Side-chain changes in a minibinder for a PIN domain-containing protein

The target was a PIN domain-containing protein, with the sequence: MKSKKIILIDADVVSHFITGGAITLLPTIFKNKIKILDKVYDELSKFRNKKAEVDNLLRFKLIEKIDFPEENHEIRKEYMHIKKVMFKGDGEAACLAVVRKTKDILASSNLRDIASYCKMHELDYLTTMDFLCEAKTKNIMSETDCDNFIKRVKDAGSKLPVNSMKDYNCKS

The starting minibinder was: SAAAASREVELQIYEVAREFLRNRGGSRKTQDKLMAQLQKLLEKRDANADDDDDDDDERIRRIRRRQ

Backbone model:
């Protein structure tokens, strides 16, 4: 029996979906279960509105919060190593250390830090734009819905690589 | 059939997702009703997951292979 990979989601993708006005769609786009590490949850909890949105998803079991495995010496050592090589934020380093062991899918839009690490360790990853592309393909979000999402994220001061979906090459 | 029932659950999930977008900024009561509905649908989908979930994993793998 083949075990299905989960999506371990970093704070930046969660934040994009909150500010883009589509946080509740997050668990509908891929069939994979979405889990959030306690370290990522703690990061988001510094902002009252983000905590409230995440707590609503948790209350209805639409996503699951899991603990960083502090007792796993191999994972903890990797986490400390990643932090030392200039990765920002505890959440990102924690996610990378966990998925390196589990081979689960990482959701993060910080491509500068994650792309080479994930390629080196043969890890699958998804960015916010990958979620939008999939939502469009599945008719969950129209192109206009995606463009409005992008505008809201950029208006809130966050980065995405394009101003509209027409400028982004979605892989089918 | 089992495949038809699984597809129907997927379409229902997508319709609830579209309903969230139509009700963006709506009342807490409306949001909670949609979240409870989604919770039940995801549980139903997960009960069927052993039979057909390879498509999303394979699709995600292809996305990783940037061109």
């Amino acid at each position: 029996m083949k075990s299905k990979k989960i999506i371990l989601i970093d704070a930046d993708v969660v934040s994009h979906f909150i500010t883009g006005g589509a946080i509740t769609l997050l668990p509908t786009i891929f069939k994979n279960k979405i889990k959030i590490l306690d370290k990522v949850y703690d990061e988001l909890s510094k902002f009252r509105n983000k905590k409230a949105e995440v707590d609503n998803l948790l209350r209805f079991k639409l996503i699951e919060k899991i603990d960083f495995p502090e007792e796993n010496h191999e994972i903890r050592k990797e986490y400390m190593h990643i932090k030392k090589v200039m990765f920002k934020g505890d959440g990102e380093a924690a996610c990378l250390a966990v998925v390196r062991k589990t081979k689960d899918i990482l959701a993060s839009s910080n491509l500068r830090d994650i792309a080479s690490y994930c390629k080196m360790h043969e890890l699958d990853y998804l960015t916010t734009m990958d979620f939008l592309c999939e939502a469009k393909t599945k008719n969950i979000m129209s192109e206009t819905d995606c463009d409005n999402f992008i505008k809201r994220v950029k208006d809130a001061g966050s980065k995405l690589p394009v101003n509209s979906m027409k400028d982004y090459n979605c892989k089918s | 059939s089992a495949a038809a029932a699984s597809r129907e659950v997927e379409l229902q999930i997508y319709e609830v997702a579209r309903e969230f977008l139509r009700n963006r900024g709506g009342s807490r009561k409306t949001q909670d009703k949609l979240m409870a509905q989604l919770q039940k649908l995801l549980e139903k989908r997960d009960a069927n997951a052993d039979d057909d979930d390879d498509d999303d994993d394979e699709r995600i793998r292809r996305i990783r292979r940037r061109q």

All structures and outcomes described here were computed predictions, and none was measured in a laboratory.

The first variant, p.Ala49Asn/p.Gln67Arg, altered two binder loop residues that had no steady target contact. Predicted affinity was essentially unchanged, and the starting design remained the running best. Asn49 grazed target Lys4, while Arg67 bonded to the backbone of target Tyr125 and formed a salt bridge with target Asp130. These contacts brought no evident benefit.

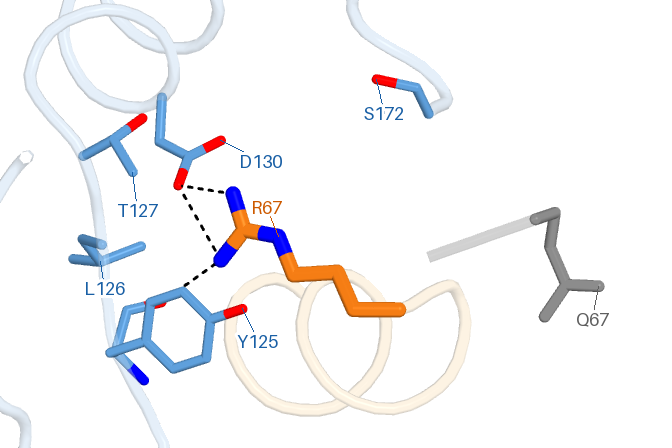
Change p.Gln67Arg near target Tyr125 and Asp130, with the old side chain gray, the new one orange and target residues blue. The close-ups each come from a single predicted structure, whose polar contacts are dashed; the description keeps to bonds found in a majority of the models.

In p.Ile13Ala/p.Phe20Met/p.Arg28Ala/p.Asp57Gln, the outgoing Ile13 and Phe20 of helix 1 had rested on target Thr28 and Thr24, Arg28 had no steady partner, and Asp57 had hydrogen-bonded to target Asn32. The variant ranked worse. Met20 still reached Thr24, but Ala13 lost its contact and Gln57 its bond, either of which might explain the decline.

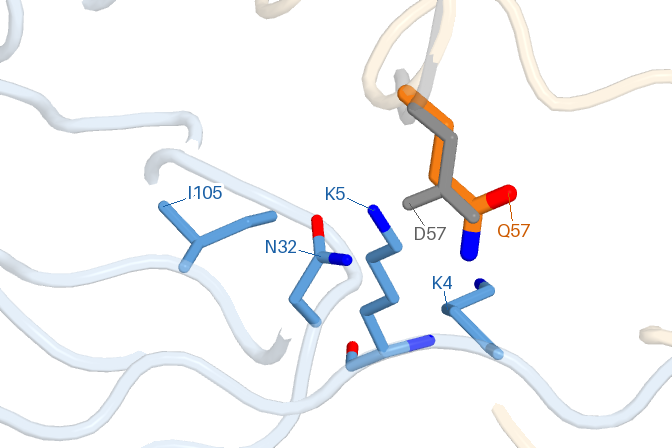
Change p.Asp57Gln beside target Lys4, Lys5 and Asn32.

The pair p.Arg18Gln/p.Asp32Leu replaced an arginine touching target Asn139 and Ile140, and a helix 2 aspartate touching target Arg59 and Phe60. Predicted binding was weaker. Gln18 kept a hydrogen bond to the Asn139 backbone but no longer covered Ile140, and uncharged Leu32 could not pair with Arg59. Either loss may have contributed.

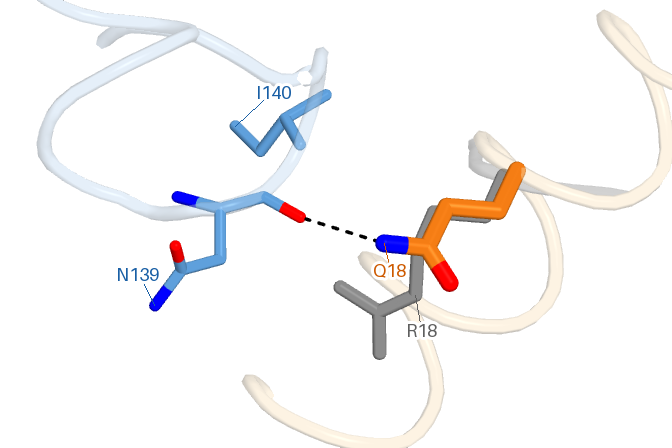
Change p.Arg18Gln beside target Asn139 and Ile140.

Variant p.Glu10Lys/p.Arg18Phe/p.Ile60Phe/p.Arg61His removed Glu10's salt bridge to target Lys31, along with the Arg18 contacts. In helix 3, Ile60 had nestled against target Phe30, Ile105 and Leu126, and Arg61 had skimmed target Asp124. Predicted affinity decreased sharply, and no reliable binding arrangement emerged. Repulsion from Lys31 or crowding by the new rings was plausible, but could not be confirmed.

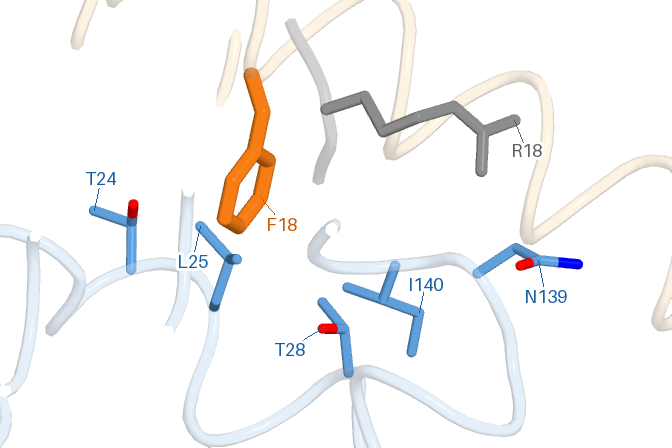
Change p.Arg18Phe, overlaid on the earlier pose near target Asn139 and Ile140.

Before p.Arg24Asp/p.Gln39Asp/p.Asp57Leu/p.Arg64Tyr, binder Arg24 lay against target Gly21 and Arg152, Gln39 against target Phe60, and Asp57 beside target Asn32, while Arg64 paired with target Asp124. The combination was predicted to be severely damaging. The binder could not be placed with confidence, leaving the cause unresolved, although every change shifted the charge in the negative direction.

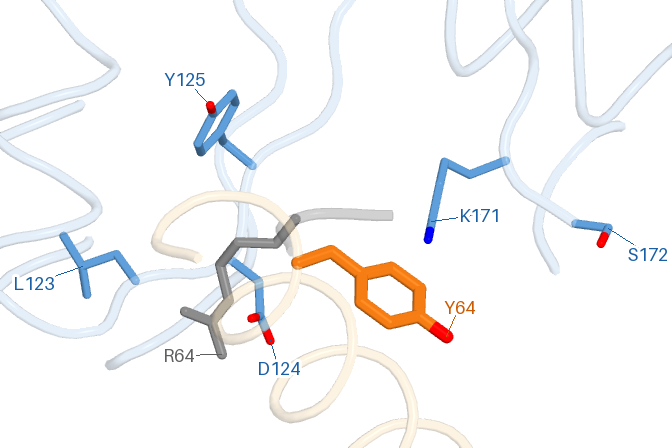
Change p.Arg64Tyr, overlaid on the earlier pose near target Asp124 and Tyr125.

In p.Tyr14His/p.Asp51Gly/p.Asp52Leu/p.Gln67Arg, Tyr14 had touched target Lys138 and Ile140, and the loop residue Asp52 had paired with target Lys31; Asp51 and Gln67 had no steady partners. Predicted affinity increased, making this the running best. His14 preserved the tyrosine's contacts, Gly51 and Leu52 brushed the target's N-terminus, and Arg67 again engaged Tyr125 and Asp130. Arg67 had brought no gain alongside Asn49, so a more flexible, less acidic loop may have mattered, though no change was isolated.

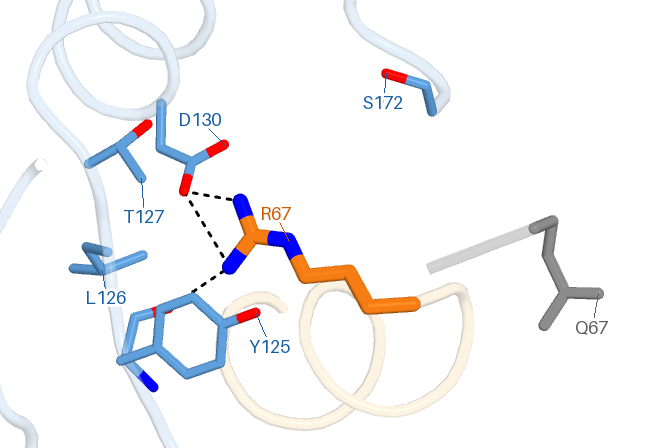
Change p.Gln67Arg near target Tyr125 and Asp130, with the old binder overlaid on the new pose.

Variant p.His14Val/p.Gly51Ile/p.Asp53Trp/p.Asp54Glu altered that histidine and glycine, plus loop aspartates paired with target Lys2 and Lys4, respectively. It ranked far worse. Val14 touched target Ile140 but not Lys138, and both salt bridges disappeared, although Trp53 lay against target Lys4 and Lys31. Bulkier loop residues may have fitted poorly against the lysine-rich N-terminus.

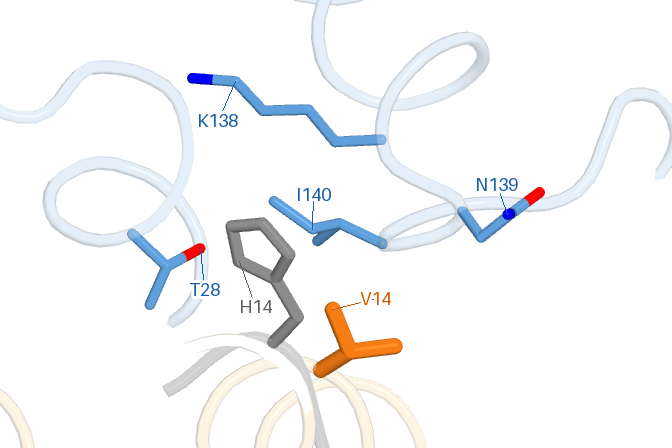
Change p.His14Val beside target Lys138 and Ile140.

With p.Arg18Tyr/p.Ala36Val/p.Gly51Tyr/p.Arg67Leu, the binder gave up the arginines at target Asn139 and Asp130, an alanine on target Phe60, and the glycine near target Met1. Predicted binding was much weaker. Val36 stayed on Phe60, but Tyr18 only grazed target Ile140, and Tyr51 and Leu67 found no steady partner. The arginines' lost polar bonds probably contributed.

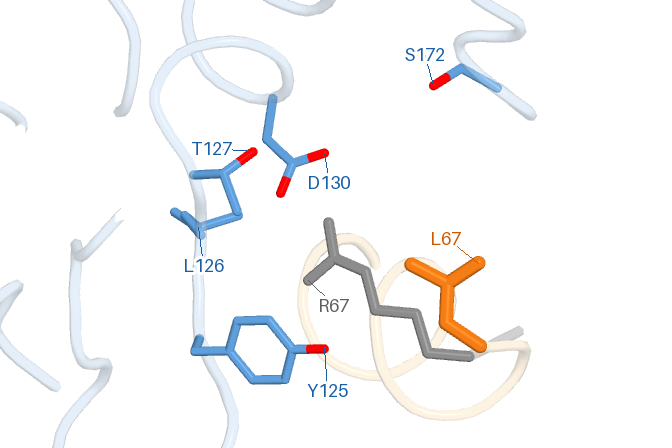
Change p.Arg67Leu near target Tyr125 and Asp130.

The helix 1 changes p.Glu10Thr/p.Ile13Val shortened residues lying on target Lys31 and Thr28. They were predicted to be tolerated, without displacing the running best. Both contacts persisted, suggesting that valine was large enough and that position 10, whose salt bridge had already gone, needed no charge.

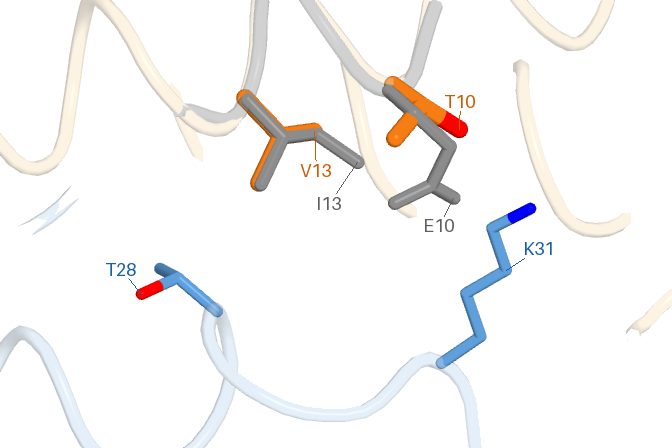
Changes p.Glu10Thr/p.Ile13Val beside target Lys31 and Thr28.

In p.Phe20Leu/p.Asp32Asn, the phenylalanine had covered target Thr24 and the aspartate had paired with target Arg59. The variant ranked about the same and was not retained. Leu20 still covered Thr24, and Asn32 touched target Phe60 without the salt bridge, so neither the ring nor that charge appeared essential.

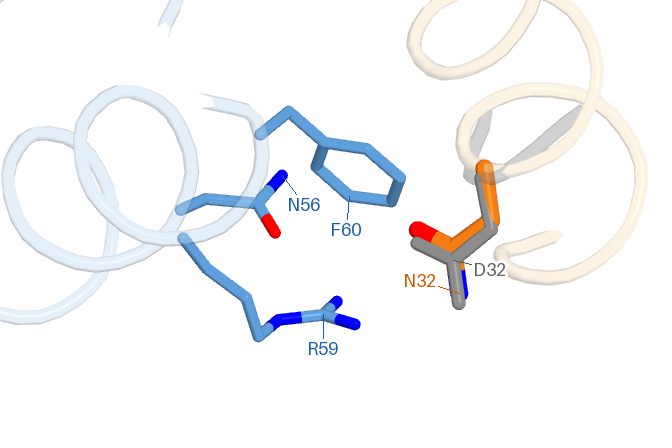
Change p.Asp32Asn beside target Arg59 and Phe60.

Variant p.Ala49Asn/p.Arg66Gln changed a loop alanine without steady contacts and a helix 3 arginine lying against target Lys171. Predicted binding was stronger, and this became the running best. Gln66 hydrogen-bonded with target Lys171 and Ser172. Asn49 had no steady partner, but binder Gly51 and Asp53 gained backbone bonds to target Lys4 and Lys2. Removing a positive charge beside Lys171 may have helped, as may the settling of the loop.

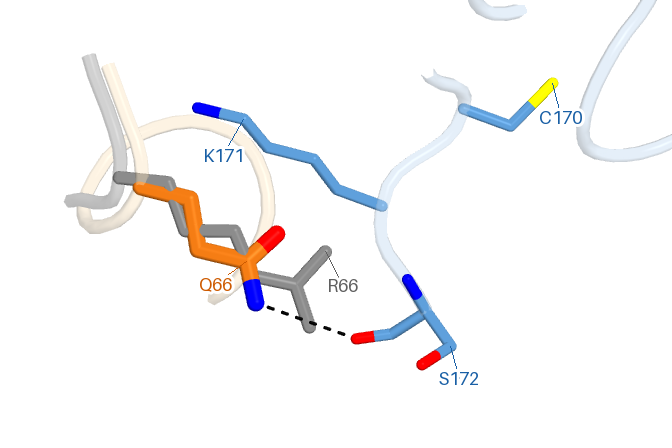
Change p.Arg66Gln beside target Lys171 and Ser172.

The changes p.Arg24Thr/p.Asp57Trp replaced the arginine against target Gly21 and Arg152, and an aspartate now bonded to target Lys4, Lys5 and Asn32. Predicted affinity decreased steeply. Thr24 lost contact and Trp57 merely leaned on Lys5. A large ring probably could not substitute for a compact carboxylate in this polar site.

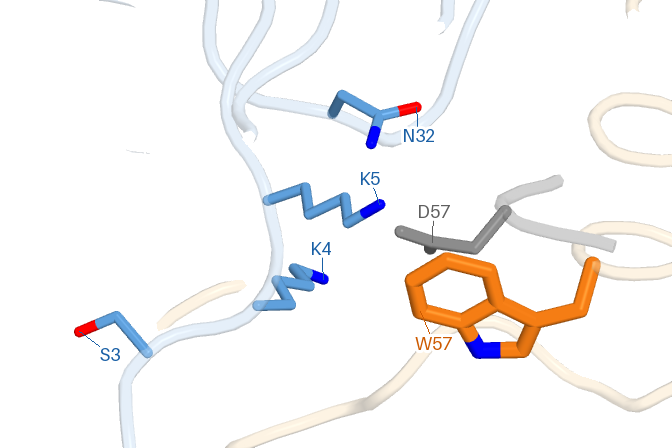
Change p.Asp57Trp beside target Lys4, Lys5 and Asn32.

Before p.Met35Leu/p.Gln39Gly/p.Leu52Asp/p.Gln66Leu, binder Met35 spanned target Asn56, Leu57, Phe60 and Leu62. Gln39 touched target Phe60, Leu52 target Met1, and Gln66 target Lys171 and Ser172. The variant ranked worse. Leu35 reached only Asn56 and Phe60, and the other replacements made faint contact at most, suggesting that thinner packing and lost hydrogen bonds shared the cost.

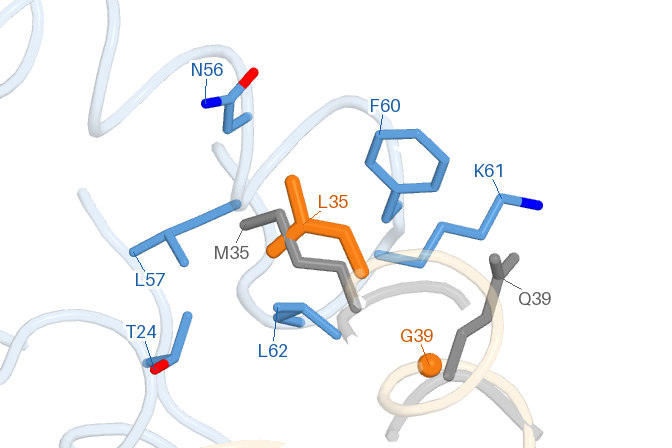
Changes p.Met35Leu/p.Gln39Gly beside target Asn56, Leu57, Phe60 and Leu62.

In p.Arg45Ile/p.Asp57Asn, the helix 2 arginine had bonded to the backbone of target Lys31, and the aspartate to target Lys4, Lys5 and Asn32. The pair was predicted to be highly damaging. Ile45 touched Lys31 without bonding, and Asn57 kept only Asn32. Since asparagine nearly matches aspartate in shape, charge may have mattered, though the lost Arg45 bond was an alternative explanation.

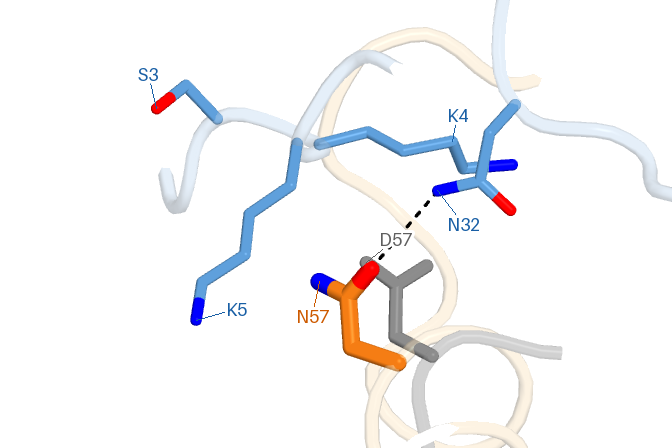
Change p.Asp57Asn beside target Lys4, Lys5 and Asn32.

Variant p.Asp32Asn/p.Met35Leu/p.Leu52Val/p.Arg61Glu altered residues at target Arg59, the Phe60 patch, Met1 and Lys2, respectively. Predicted binding was weaker. Leu35 retained only Phe60, Val52 lost Met1, and Glu61 skimmed target Asp124, another acid. Asn32 had been tolerated earlier, so the other changes were likelier causes.

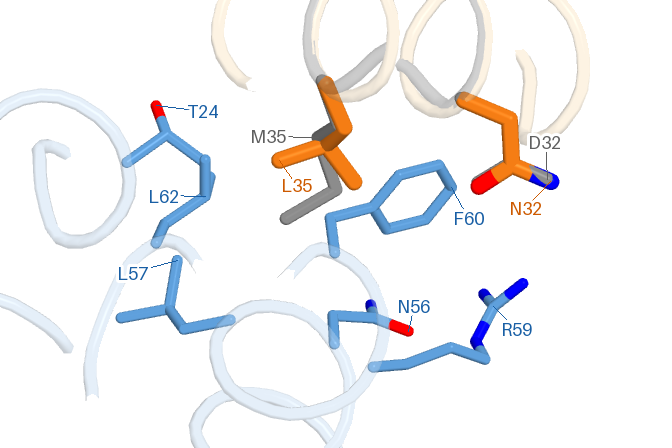
Changes p.Asp32Asn/p.Met35Leu beside target Leu57, Arg59, Phe60 and Leu62.

For p.Phe20Tyr/p.Arg45Lys/p.Gly51Glu/p.Leu52Met, the original residues had contacted target Thr24, Lys31, Lys4 and Met1, in that order. Predicted affinity decreased greatly. Tyr20 added a hydrogen bond to target Asn56, but Lys45 scarcely reached Lys31 and both loop residues detached. Lysine preserved the charge yet not the backbone bond, hinting that arginine's guanidinium group mattered.

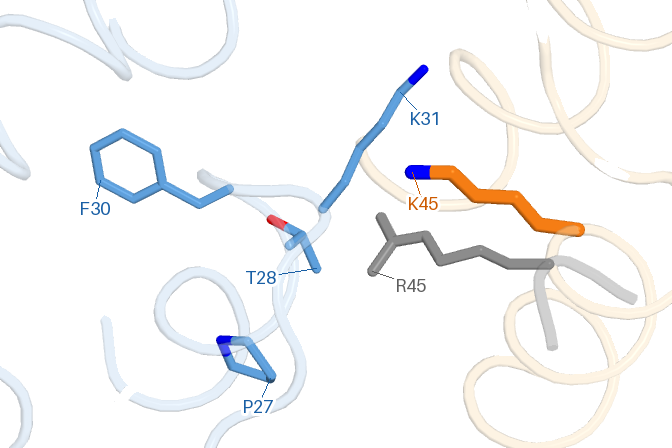
Change p.Arg45Lys beside target Phe30 and Lys31.

In p.Ile13Val/p.Asp46Ala/p.Gly51Asp/p.Leu52Asp, Ile13 had touched target Thr28, Asp46 had paired with target Lys33, and Gly51 and Leu52 had held target Lys4 and Met1. This variant ranked worse. Val13 kept its contact, but the Lys33 bridge and the loop's backbone bonds vanished. Glycine may have permitted a loop shape that aspartate disfavored.

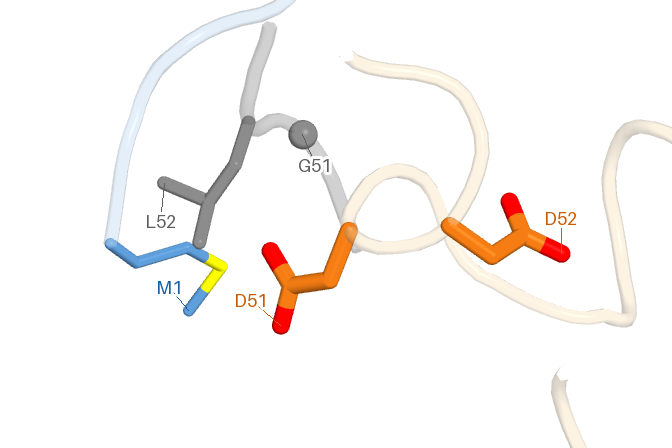
Changes p.Gly51Asp/p.Leu52Asp near target Met1, with the old binder overlaid on the new pose.

The pair p.Gln39Phe/p.Arg67Ile replaced the glutamine on target Phe60 and the arginine bonded to target Tyr125 and Asp130. Predicted binding was far weaker. Phe39 lay on target Lys61 instead, and Ile67 disengaged. As with Leu67, a hydrocarbon could not reproduce arginine's bonds, although Phe39 may also have been costly.

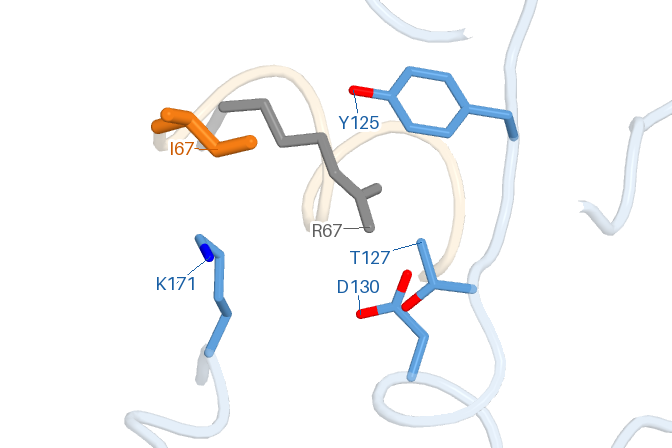
Change p.Arg67Ile near target Tyr125 and Asp130.

Variant p.Phe20Leu/p.Arg28Ser changed the ring on target Thr24 and a helix 2 arginine without steady contacts. Predicted affinity held level, and the running best stood. Leu20 again covered Thr24 and Ser28 stayed clear of the target, consistent with both positions being permissive.

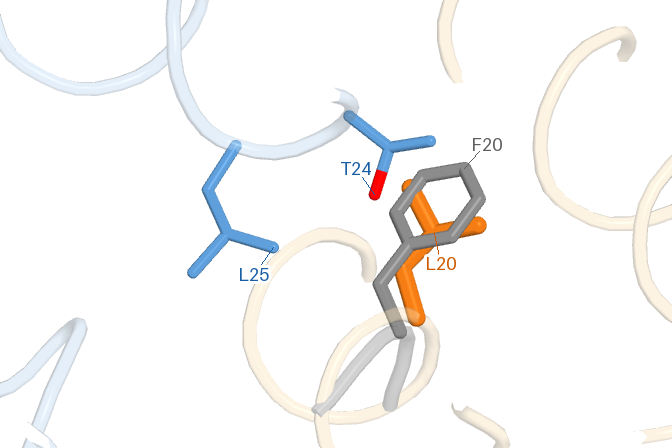
Change p.Phe20Leu beside target Thr24 and Leu25.

The overall best design, p.Tyr14His/p.Ala49Asn/p.Asp51Gly/p.Asp52Leu/p.Arg66Gln/p.Gln67Arg, ranked far better than the start and had a confidently predicted interface. Its sequence was: SAAAASREVELQIHEVAREFLRNRGGSRKTQDKLMAQLQKLLEKRDANNDGLDDDDDERIRRIRRQR

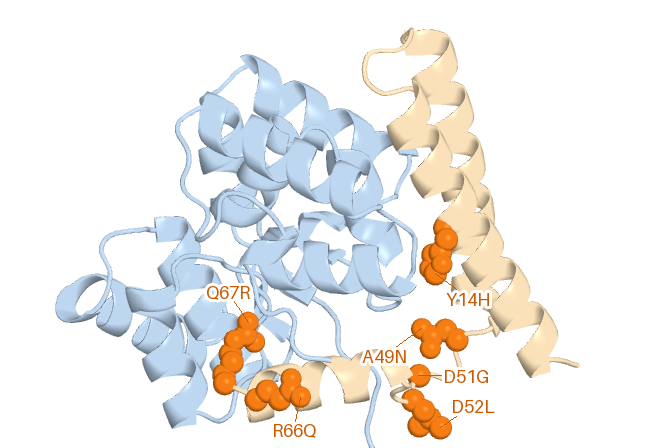
The final complex, with the target pale blue, the binder pale orange and side chains differing from the start as orange spheres.

Because changes always came in groups, preferences at single positions remained inferences. The predictions favored nonpolar binder residues at 13, 17, 20 and 21 against target Thr24, Leu25 and Thr28, with Val13 and Leu20 tolerated. They also favored a ring at 14 beside target Lys138, flexible Met35 across the target's Phe60 patch, and Ile60 against target Phe30, Ile105 and Leu126.

Among polar contacts, the predictions favored binder Arg18, Arg45 and Arg67 for bonding to the target backbone, with Arg67 also meeting target Asp130, and neutral Gln66 beside target Lys171. The target's basic N-terminus was best matched by binder Gly51, Leu52 and aspartates at 53, 54 and 57. The changes to avoid were those recurring in poorer variants: replacing those arginines or Asp57, substituting leucine for Met35, and exchanging Gly51 for a larger residue.